# Nanobody substitutions against a Clostridium head-tail connector protein

Target, the head-tail connector protein from Clostridium: MELKDIKEYLRLDPEDIDEDIAVSSFLSAAKSYIFTATGINTELYESLNNEAKELYNLAIKLLVSEWYSNRCVNAVHAAKLSFSLDAILTALETEYWRIKNESRNT

Starting nanobody, numbered sequentially along its chain: QVQLVESGGGLVQAEGSLRLSCLVSGDISGLNAAGWYRQAPGKQREFVARIFRSGRTEYADSVRGRFTISKDNSKKTLYLQMGSLQPEDTAVYYCRLLLLLDYWGQGTQVTVSS

Predicted complex (target, then binder):
Amino acid sequence: MELKDIKEYLRLDPEDIDEDIAVSSFLSAAKSYIFTATGINTELYESLNNEAKELYNLAIKLLVSEWYSNRCVNAVHAAKLSFSLDAILTALETEYWRIKNESRNT
Amino acid sequence: QVQLVESGGGLVQAEGSLRLSCLVSGDISGLNAAGWYRQAPGKQREFVARIFRSGRTEYADSVRGRFTISKDNSKKTLYLQMGSLQPEDTAVYYCRLLLLLDYWGQGTQVTVSS
Repeated sequence: MELKDIKEYLRLDPEDIDEDIAVSSFLSAAKSYIFTATGINTELYESLNNEAKELYNLAIKLLVSEWYSNRCVNAVHAAKLSFSLDAILTALETEYWRIKNESRNT
Repeated sequence: QVQLVESGGGLVQAEGSLRLSCLVSGDISGLNAAGWYRQAPGKQREFVARIFRSGRTEYADSVRGRFTISKDNSKKTLYLQMGSLQPEDTAVYYCRLLLLLDYWGQGTQVTVSS
């Protein structure tokens, strides 16, 4: 997941660089958040199957979108995001433990 | 608004034990993760232990078998039980909670004398 991909998801002009520092900071924070919550870092991401990669990328998009939008805060939106994020993080953690156990057995 | 307050640090002799507490001003039943980190003087902050959403735990290799992370939702408290402490465990210890936002405590000093 690159800065240009997240800008596209946020519907930002790819040539408008005014918010690139802030969006890049949110992207880095989202990767850190997912690693802390699930064990999956950028290196382990490359070994995920396609479905898990899609879930990881969606978690990034949801986190960055939430933090980007909260500059103008909507509490109802935040509550809905938390529910969807819970399910995604649970699925990603399950995949982390499957990979870790498989590695231990080989 | 969530606030984290660590306590239980202090000076202890090598091979001793301490229990760190992290009191949370808020409901922690919806945690995405919780953990402890530490920073020794002149070093980067490093991972110590975490509890995942599933309740499974993971530890840094340097503390595995000596430290135990736990939480008590009714007391809104995260714990780190530290045993067989060594001088190399000397650091400021920080609790971290992942709710919707990422929260850090102020840190508590642990000093292990030889």

All structures and effects on binding here are a prediction model's presumably reasonable guesses, and none was measured.

## 1. N32R and K-for-R at position 53

N32R in CDR1 and R53K in CDR2 were together predicted to be helpful and formed the new baseline. Asn32 had hydrogen-bonded to target Tyr33 and rested against Leu89. The longer, positive Arg32 kept target Leu89, reached Leu81, formed a salt bridge with Asp86, and bonded to Thr90 and the Leu89 backbone. Lys53 retained only Arg53's salt bridge to target Asp86, so Arg32 appeared to take over much of that position's role.

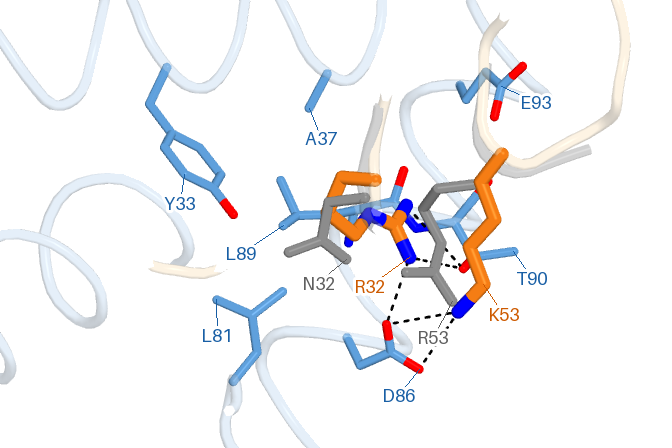
N32R and R53K near target Asp86, Leu89 and Thr90, with old side chains gray, new ones orange and target residues blue. The close-ups each come from a single predicted structure, whose polar contacts are dashed; the description keeps to bonds found in a majority of the models.

## 2. S29W and S54H

S29W (CDR1) with S54H (CDR2) was predicted to be very harmful. Ser29 had only grazed target Lys80, whereas Ser54 had bonded to target Glu93 through both backbone and side chain. The variant could not be placed reliably, perhaps because these rings needed more room than serine.

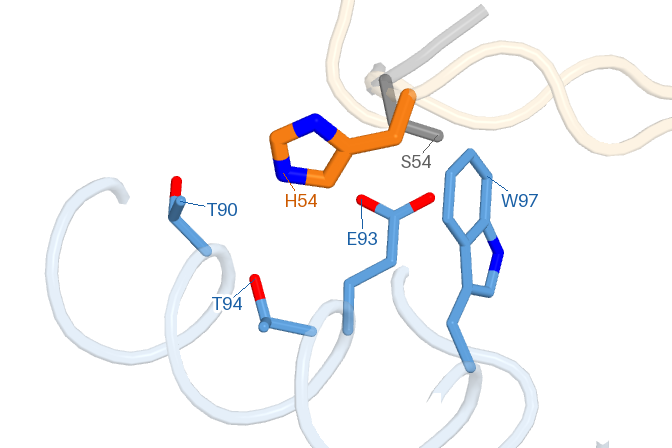
S54H near target Glu93 and Trp97.

## 3. L98N and L100V

The CDR3 pair L98N and L100V came out as strongly harmful in the prediction. Leu98 had lain against target Tyr33, Thr36 and Ala37, and Leu100 against target Glu66, Ala78, Ala79 and Leu81. No dependable complex emerged; polar asparagine and shorter valine plausibly covered these surfaces less well.

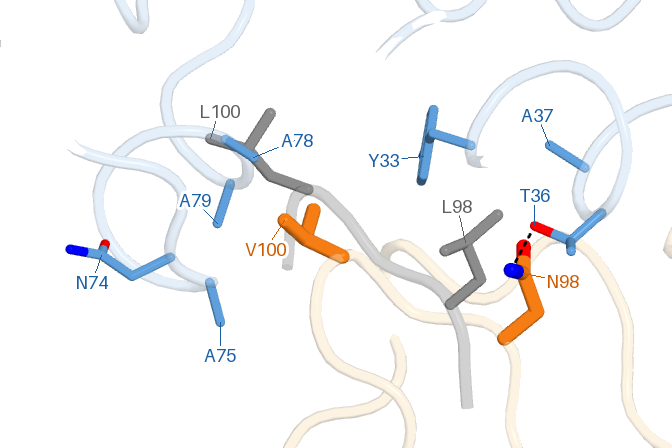
L98N and L100V near target Tyr33, Thr36 and Ala78.

## 4. R32N and R56N

Reverting CDR1 with R32N, alongside R56N in CDR2, was predicted to do great harm. Asn32 recovered its bond to target Tyr33 but gave up arginine's links to Leu81, Asp86 and Thr90. Asn56 leaned on target Trp97 as Arg56 had, making position 32 the likelier cause.

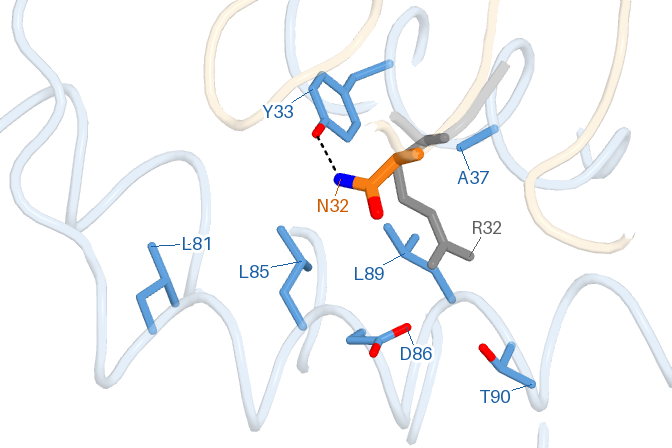
R32N near target Tyr33, Asp86 and Leu89.

## 5. A33P, T57S and L100I

A large harmful effect was predicted for A33P (CDR1), T57S (CDR2) and L100I (CDR3). Pro33 met target Ala37 instead of Thr36, and binder position 57 still only skimmed target Trp97. Ile100 held none of leucine's contacts, and binder Arg32 lost target Leu81. Branching close to the backbone may fit poorly at position 100.

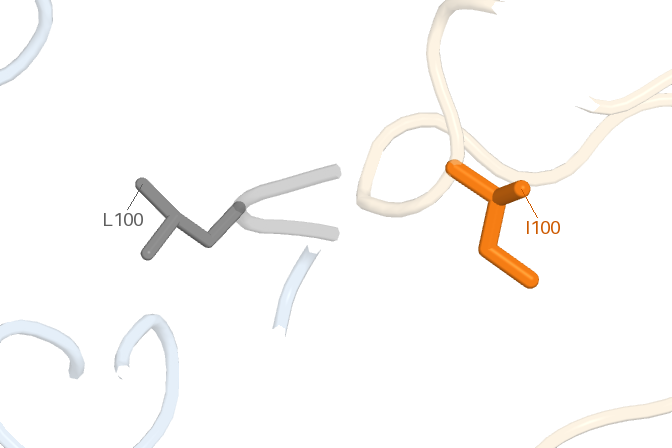
L100I, with the old binder laid onto the new pose.

## 6. F52W and S54R

Within CDR2, F52W plus S54R was computed to be severely harmful. Phe52 had nestled among target Ala37, Thr38, Gly39, Glu93 and Trp97, with binder Ser54 also holding Glu93. Larger side chains may have crowded this patch, though the variant's placement was too uncertain to tell.

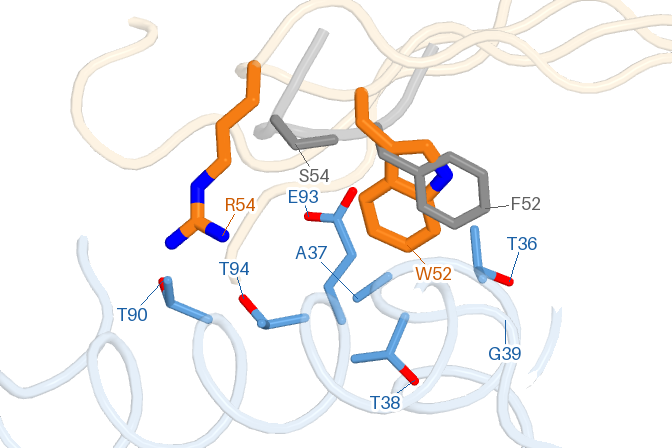
F52W and S54R laid onto the earlier pose, near target Ala37 and Glu93.

## 7. R32L, F52R and L98Y

R32L, F52R and L98Y, one in each CDR, were predicted to be very harmful. The step removed the charge facing target Asp86, put a charge where a ring had covered target Ala37, and added bulk beside target Tyr33. Without a trustworthy structure, these possible causes could not be separated.

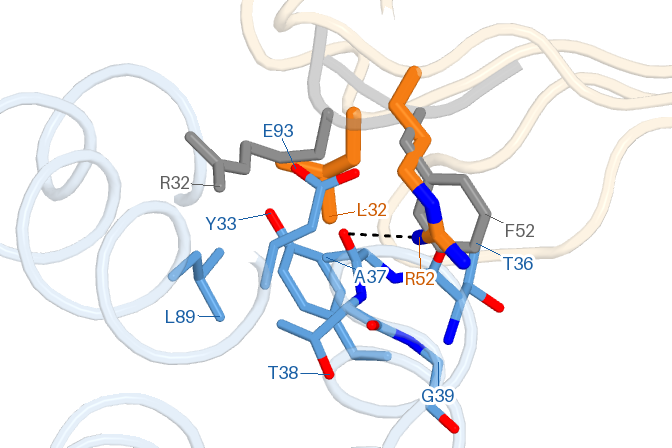
F52R and R32L near target Ala37, Leu89 and Glu93.

## 8. R32I, K53V and L101R

The prediction for R32I, K53V and L101R, again spanning the CDRs, was strongly harmful. Arg32 and Lys53 had both paired with target Asp86, while Leu101 had merely brushed target Ala78. No clear binding mode remained, possibly because that aspartate lost its positive partners.

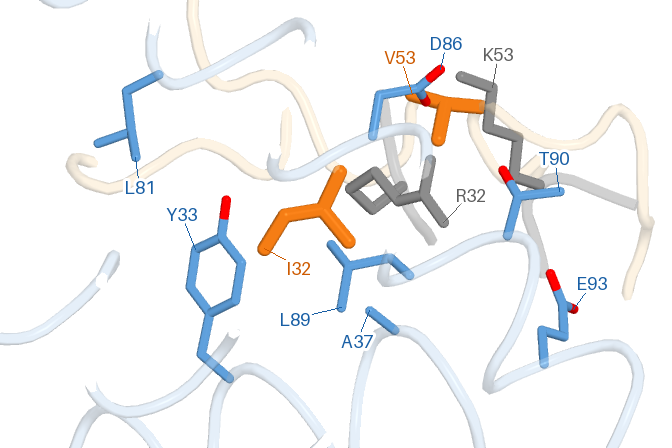
R32I and K53V near target Asp86 and Leu89.

## 9. R32L, S54T and L100P

Together, R32L, S54T and L100P were predicted to be harmful. Thr54 preserved a hydrogen bond to target Glu93, but Leu32 hardly reached target Asp86 or Leu89. Pro100 traded leucine's packing for a backbone bond to target Tyr33, which binder Leu99 lost. New framework contacts, from Tyr37 to target Thr36 and Phe47 to target Phe35, apparently did not compensate.

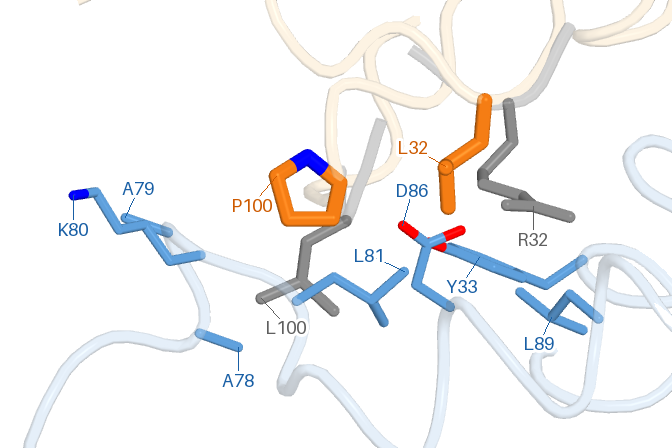
L100P and R32L near target Tyr33, Leu81 and Asp86.

## 10. F52P, E58K and L98Q

Severe harm was predicted from F52P and E58K in CDR2 with L98Q in CDR3. Glu58 had bonded to target Tyr96 and touched Trp97, while Phe52 and Leu98 had both covered target Ala37. The complex was left unresolved, plausibly through loss of that hydrophobic cover.

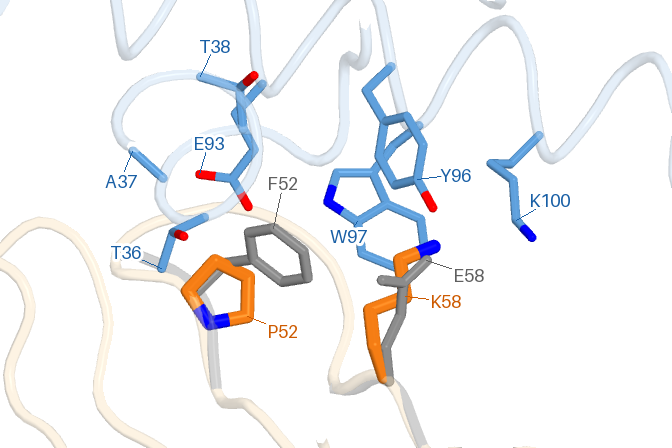
F52P and E58K laid onto the earlier pose, near target Tyr96, Trp97 and Lys100.

## 11. R56F and L99W

R56F (CDR2) and L99W (CDR3) made a harmful pair in the prediction. Phe56 still lay on target Trp97, and Trp99 kept the backbone bond to target Tyr33. Binder Phe52 lost target Gly39, while binder Arg32 gained a salt bridge to target Glu93. These contacts did not clearly explain the result.

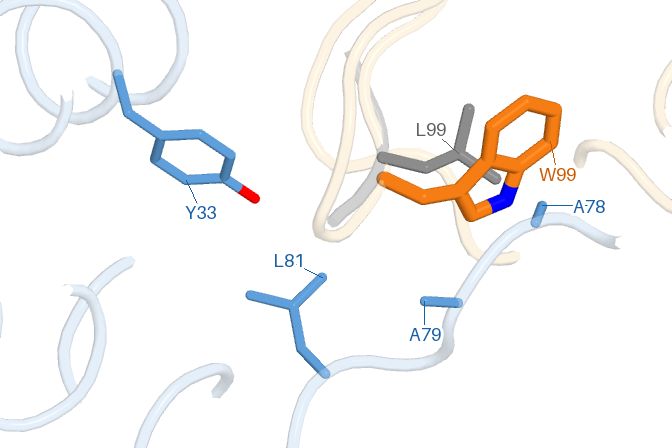
L99W near target Tyr33 and Ala79.

## 12. S54D and L99I

S54D with L99I was predicted to be highly harmful. No credible arrangement was found. Aspartate may have been repelled by target Glu93, serine's former partner, and isoleucine may have disturbed the CDR3 backbone bond to target Tyr33.

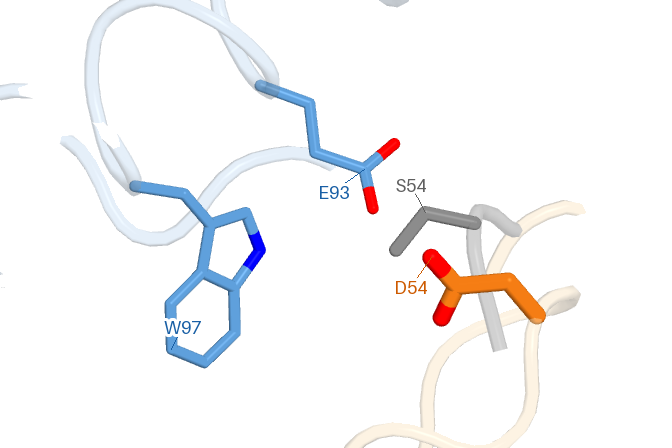
S54D near target Glu93 and Trp97.

## 13. A33S and F52H

The model judged A33S (CDR1) with F52H (CDR2) very harmful. Ala33 had sat against target Thr36, next to the patch under binder Phe52. Added polarity may not suit this surface, but the variant's own contacts could not be established.

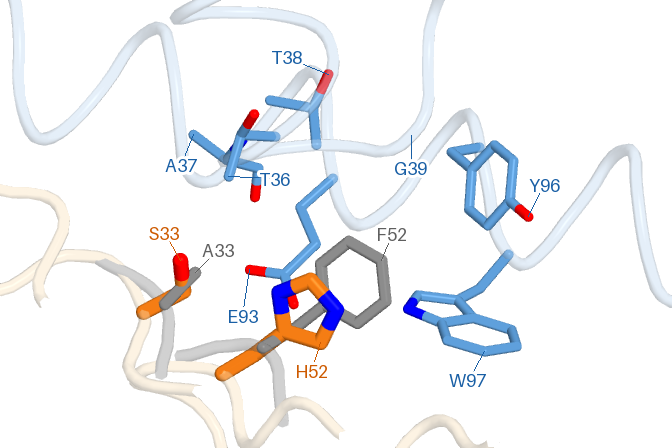
F52H and A33S near target Thr36, Ala37 and Trp97.

## 14. D27K, R50K and L100V

D27K (CDR1), R50K (CDR2) and L100V (CDR3) were predicted to be strongly harmful. Asp27 had been in marginal contact with target Lys80, as had Arg50 with target Phe35 and Thr36. The binding geometry became uncertain; lost Leu100 packing and repulsion from target Lys80 were both possible reasons.

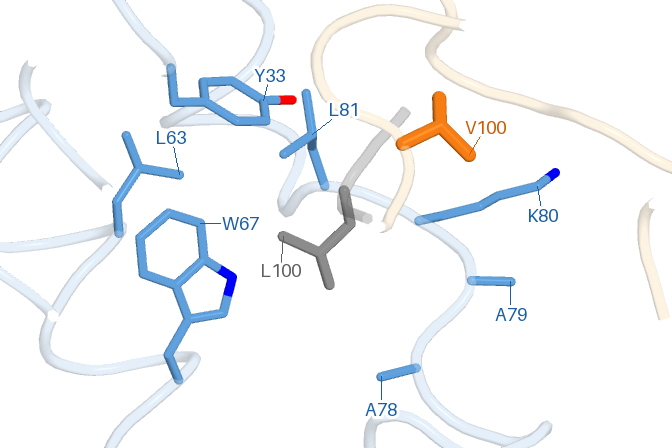
L100V laid onto the earlier pose, near target Ala78, Ala79 and Leu81.

## 15. R50K and L100M

R50K with L100M was predicted to be helpful, and both entered the baseline. Lys50 hydrogen-bonded to the backbone of target Phe35 and Thr36, which arginine had only brushed in the previous baseline. Met100 lost leucine's packing and just grazed target Tyr33 and Trp67. The contacts pointed toward lysine, although the step did not isolate it.

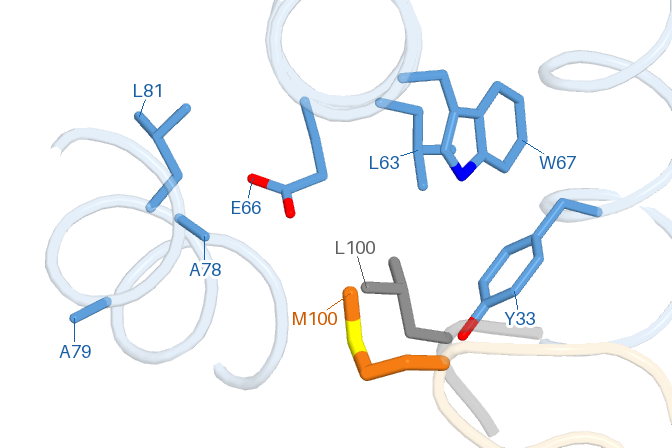
L100M near target Tyr33, Glu66 and Trp67.

## 16. R32G, R96L and L99F

R32G in CDR1 with R96L and L99F in CDR3 was computed to be very harmful. Glycine could not supply Arg32's salt bridge to target Asp86, nor leucine Arg96's hydrogen bond to target Thr36. Those losses may explain why no convincing complex was modelled.

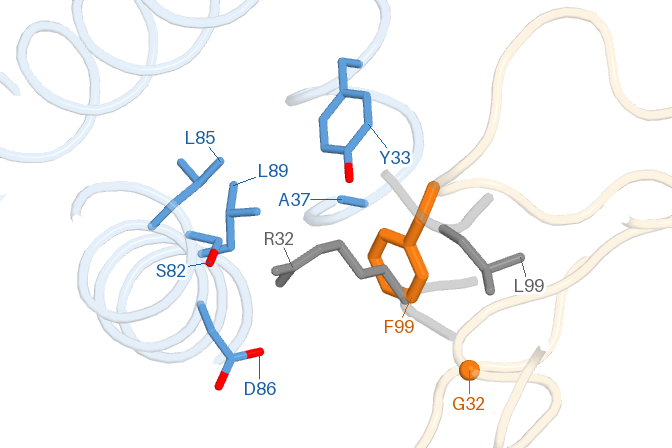
R32G and L99F laid onto the earlier pose, near target Tyr33 and Asp86.

## 17. R32V and S54E

Great harm was predicted for R32V with S54E. The pair removed a positive charge beside target Asp86 and added a negative one beside target Glu93. Both changes probably suited this acidic helix poorly, though the nanobody's position remained undetermined.

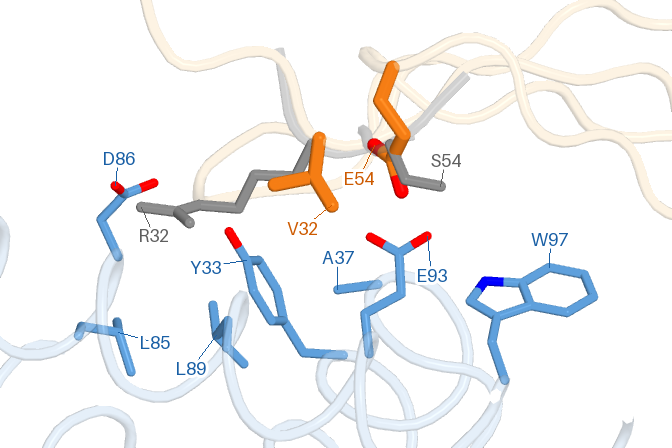
R32V and S54E laid onto the earlier pose, near target Asp86 and Glu93.

## 18. R56N and M100L

R56N with M100L was predicted to be harmless but no improvement, so the baseline stayed. Asn56 kept the contact with target Trp97, and Leu100 settled against target Glu66, Ala78 and Ala79, with a backbone bond to Trp67. This suggested that position 100 accepted either residue, and that losing Arg32 drove the harm in step 4.

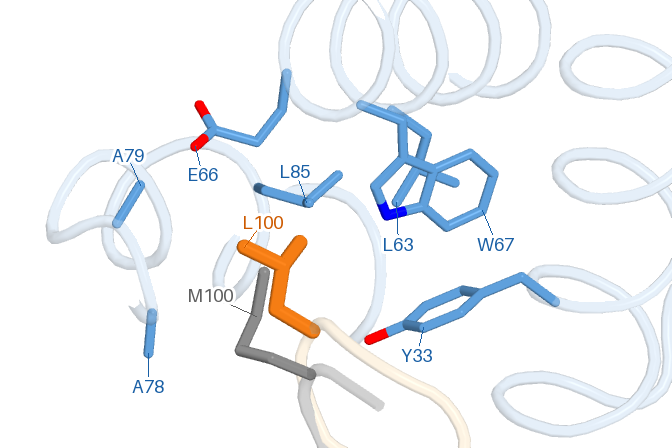
M100L near target Glu66, Trp67 and Ala79.

## 19. G30S, E58W and L101Y

The combination of G30S (CDR1), E58W (CDR2) and L101Y (CDR3) was predicted to be helpful and was kept. Gly30 and Leu101 had lacked stable contacts. Ser30 now met target Lys80 and bonded to the Leu81 backbone, while Tyr101 lay against target Trp67 and Ala78. Trp58 gave up a salt bridge to target Lys100 but kept Tyr96 and Trp97 and extended to Phe35 and Gly39. Broader packing, partly ring against ring, probably helped, though no single substitution could be credited.

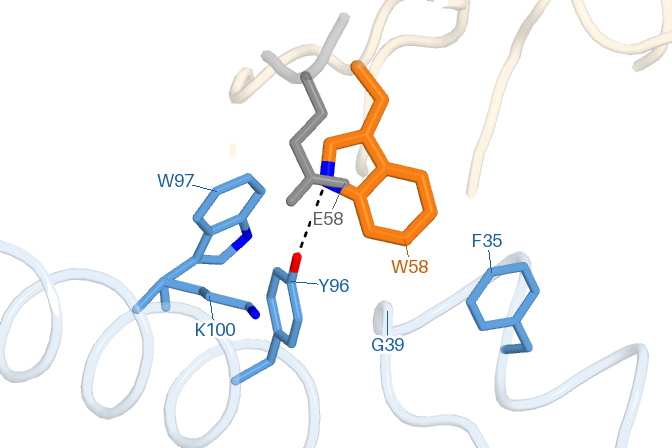
E58W near target Phe35, Tyr96 and Trp97.

## The final design and what the target favors

The best design came from step 19 and carried G30S, N32R, R50K, R53K, E58W, L100M and L101Y. It was predicted to be far better than the start, with a confidently modelled interface.

Final sequence: QVQLVESGGGLVQAEGSLRLSCLVSGDISSLRAAGWYRQAPGKQREFVAKIFKSGRTWYADSVRGRFTISKDNSKKTLYLQMGSLQPEDTAVYYCRLLLMYDYWGQGTQVTVSS

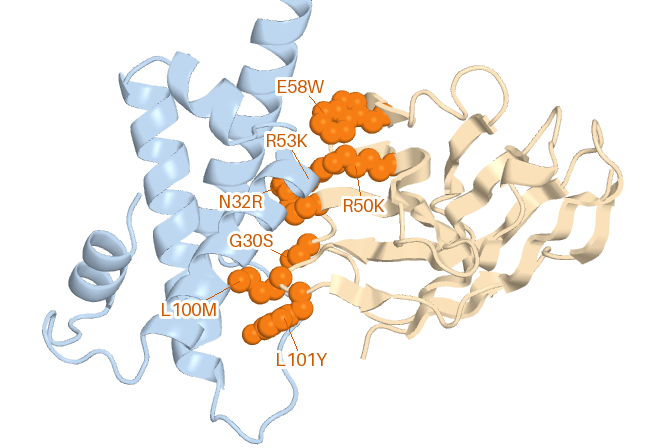
The final complex, with the target pale blue, the binder pale orange and side chains that differ from the start as orange spheres.

Along the target's acidic helix, the predictions favored positive side chains at binder positions 32 and 53, facing target Asp86, and a small, neutral hydrogen-bond donor at 54, facing target Glu93. Around target residues 33–39, Tyr96 and Trp97, they favored the binder's aromatic Phe52 and Trp58 and aliphatic Leu98, with Lys50 bonding to the target backbone. Near target Trp67 and the 78–81 loop, they favored methionine or leucine at binder position 100, supported by Ser30 and Tyr101.

The predictions disfavored variants that replaced binder Arg32, Phe52, Leu98 or Leu99, put bulk or charge at 54, or placed valine, isoleucine or proline at 100. Every step combined substitutions, so these preferences for individual positions remain inferences.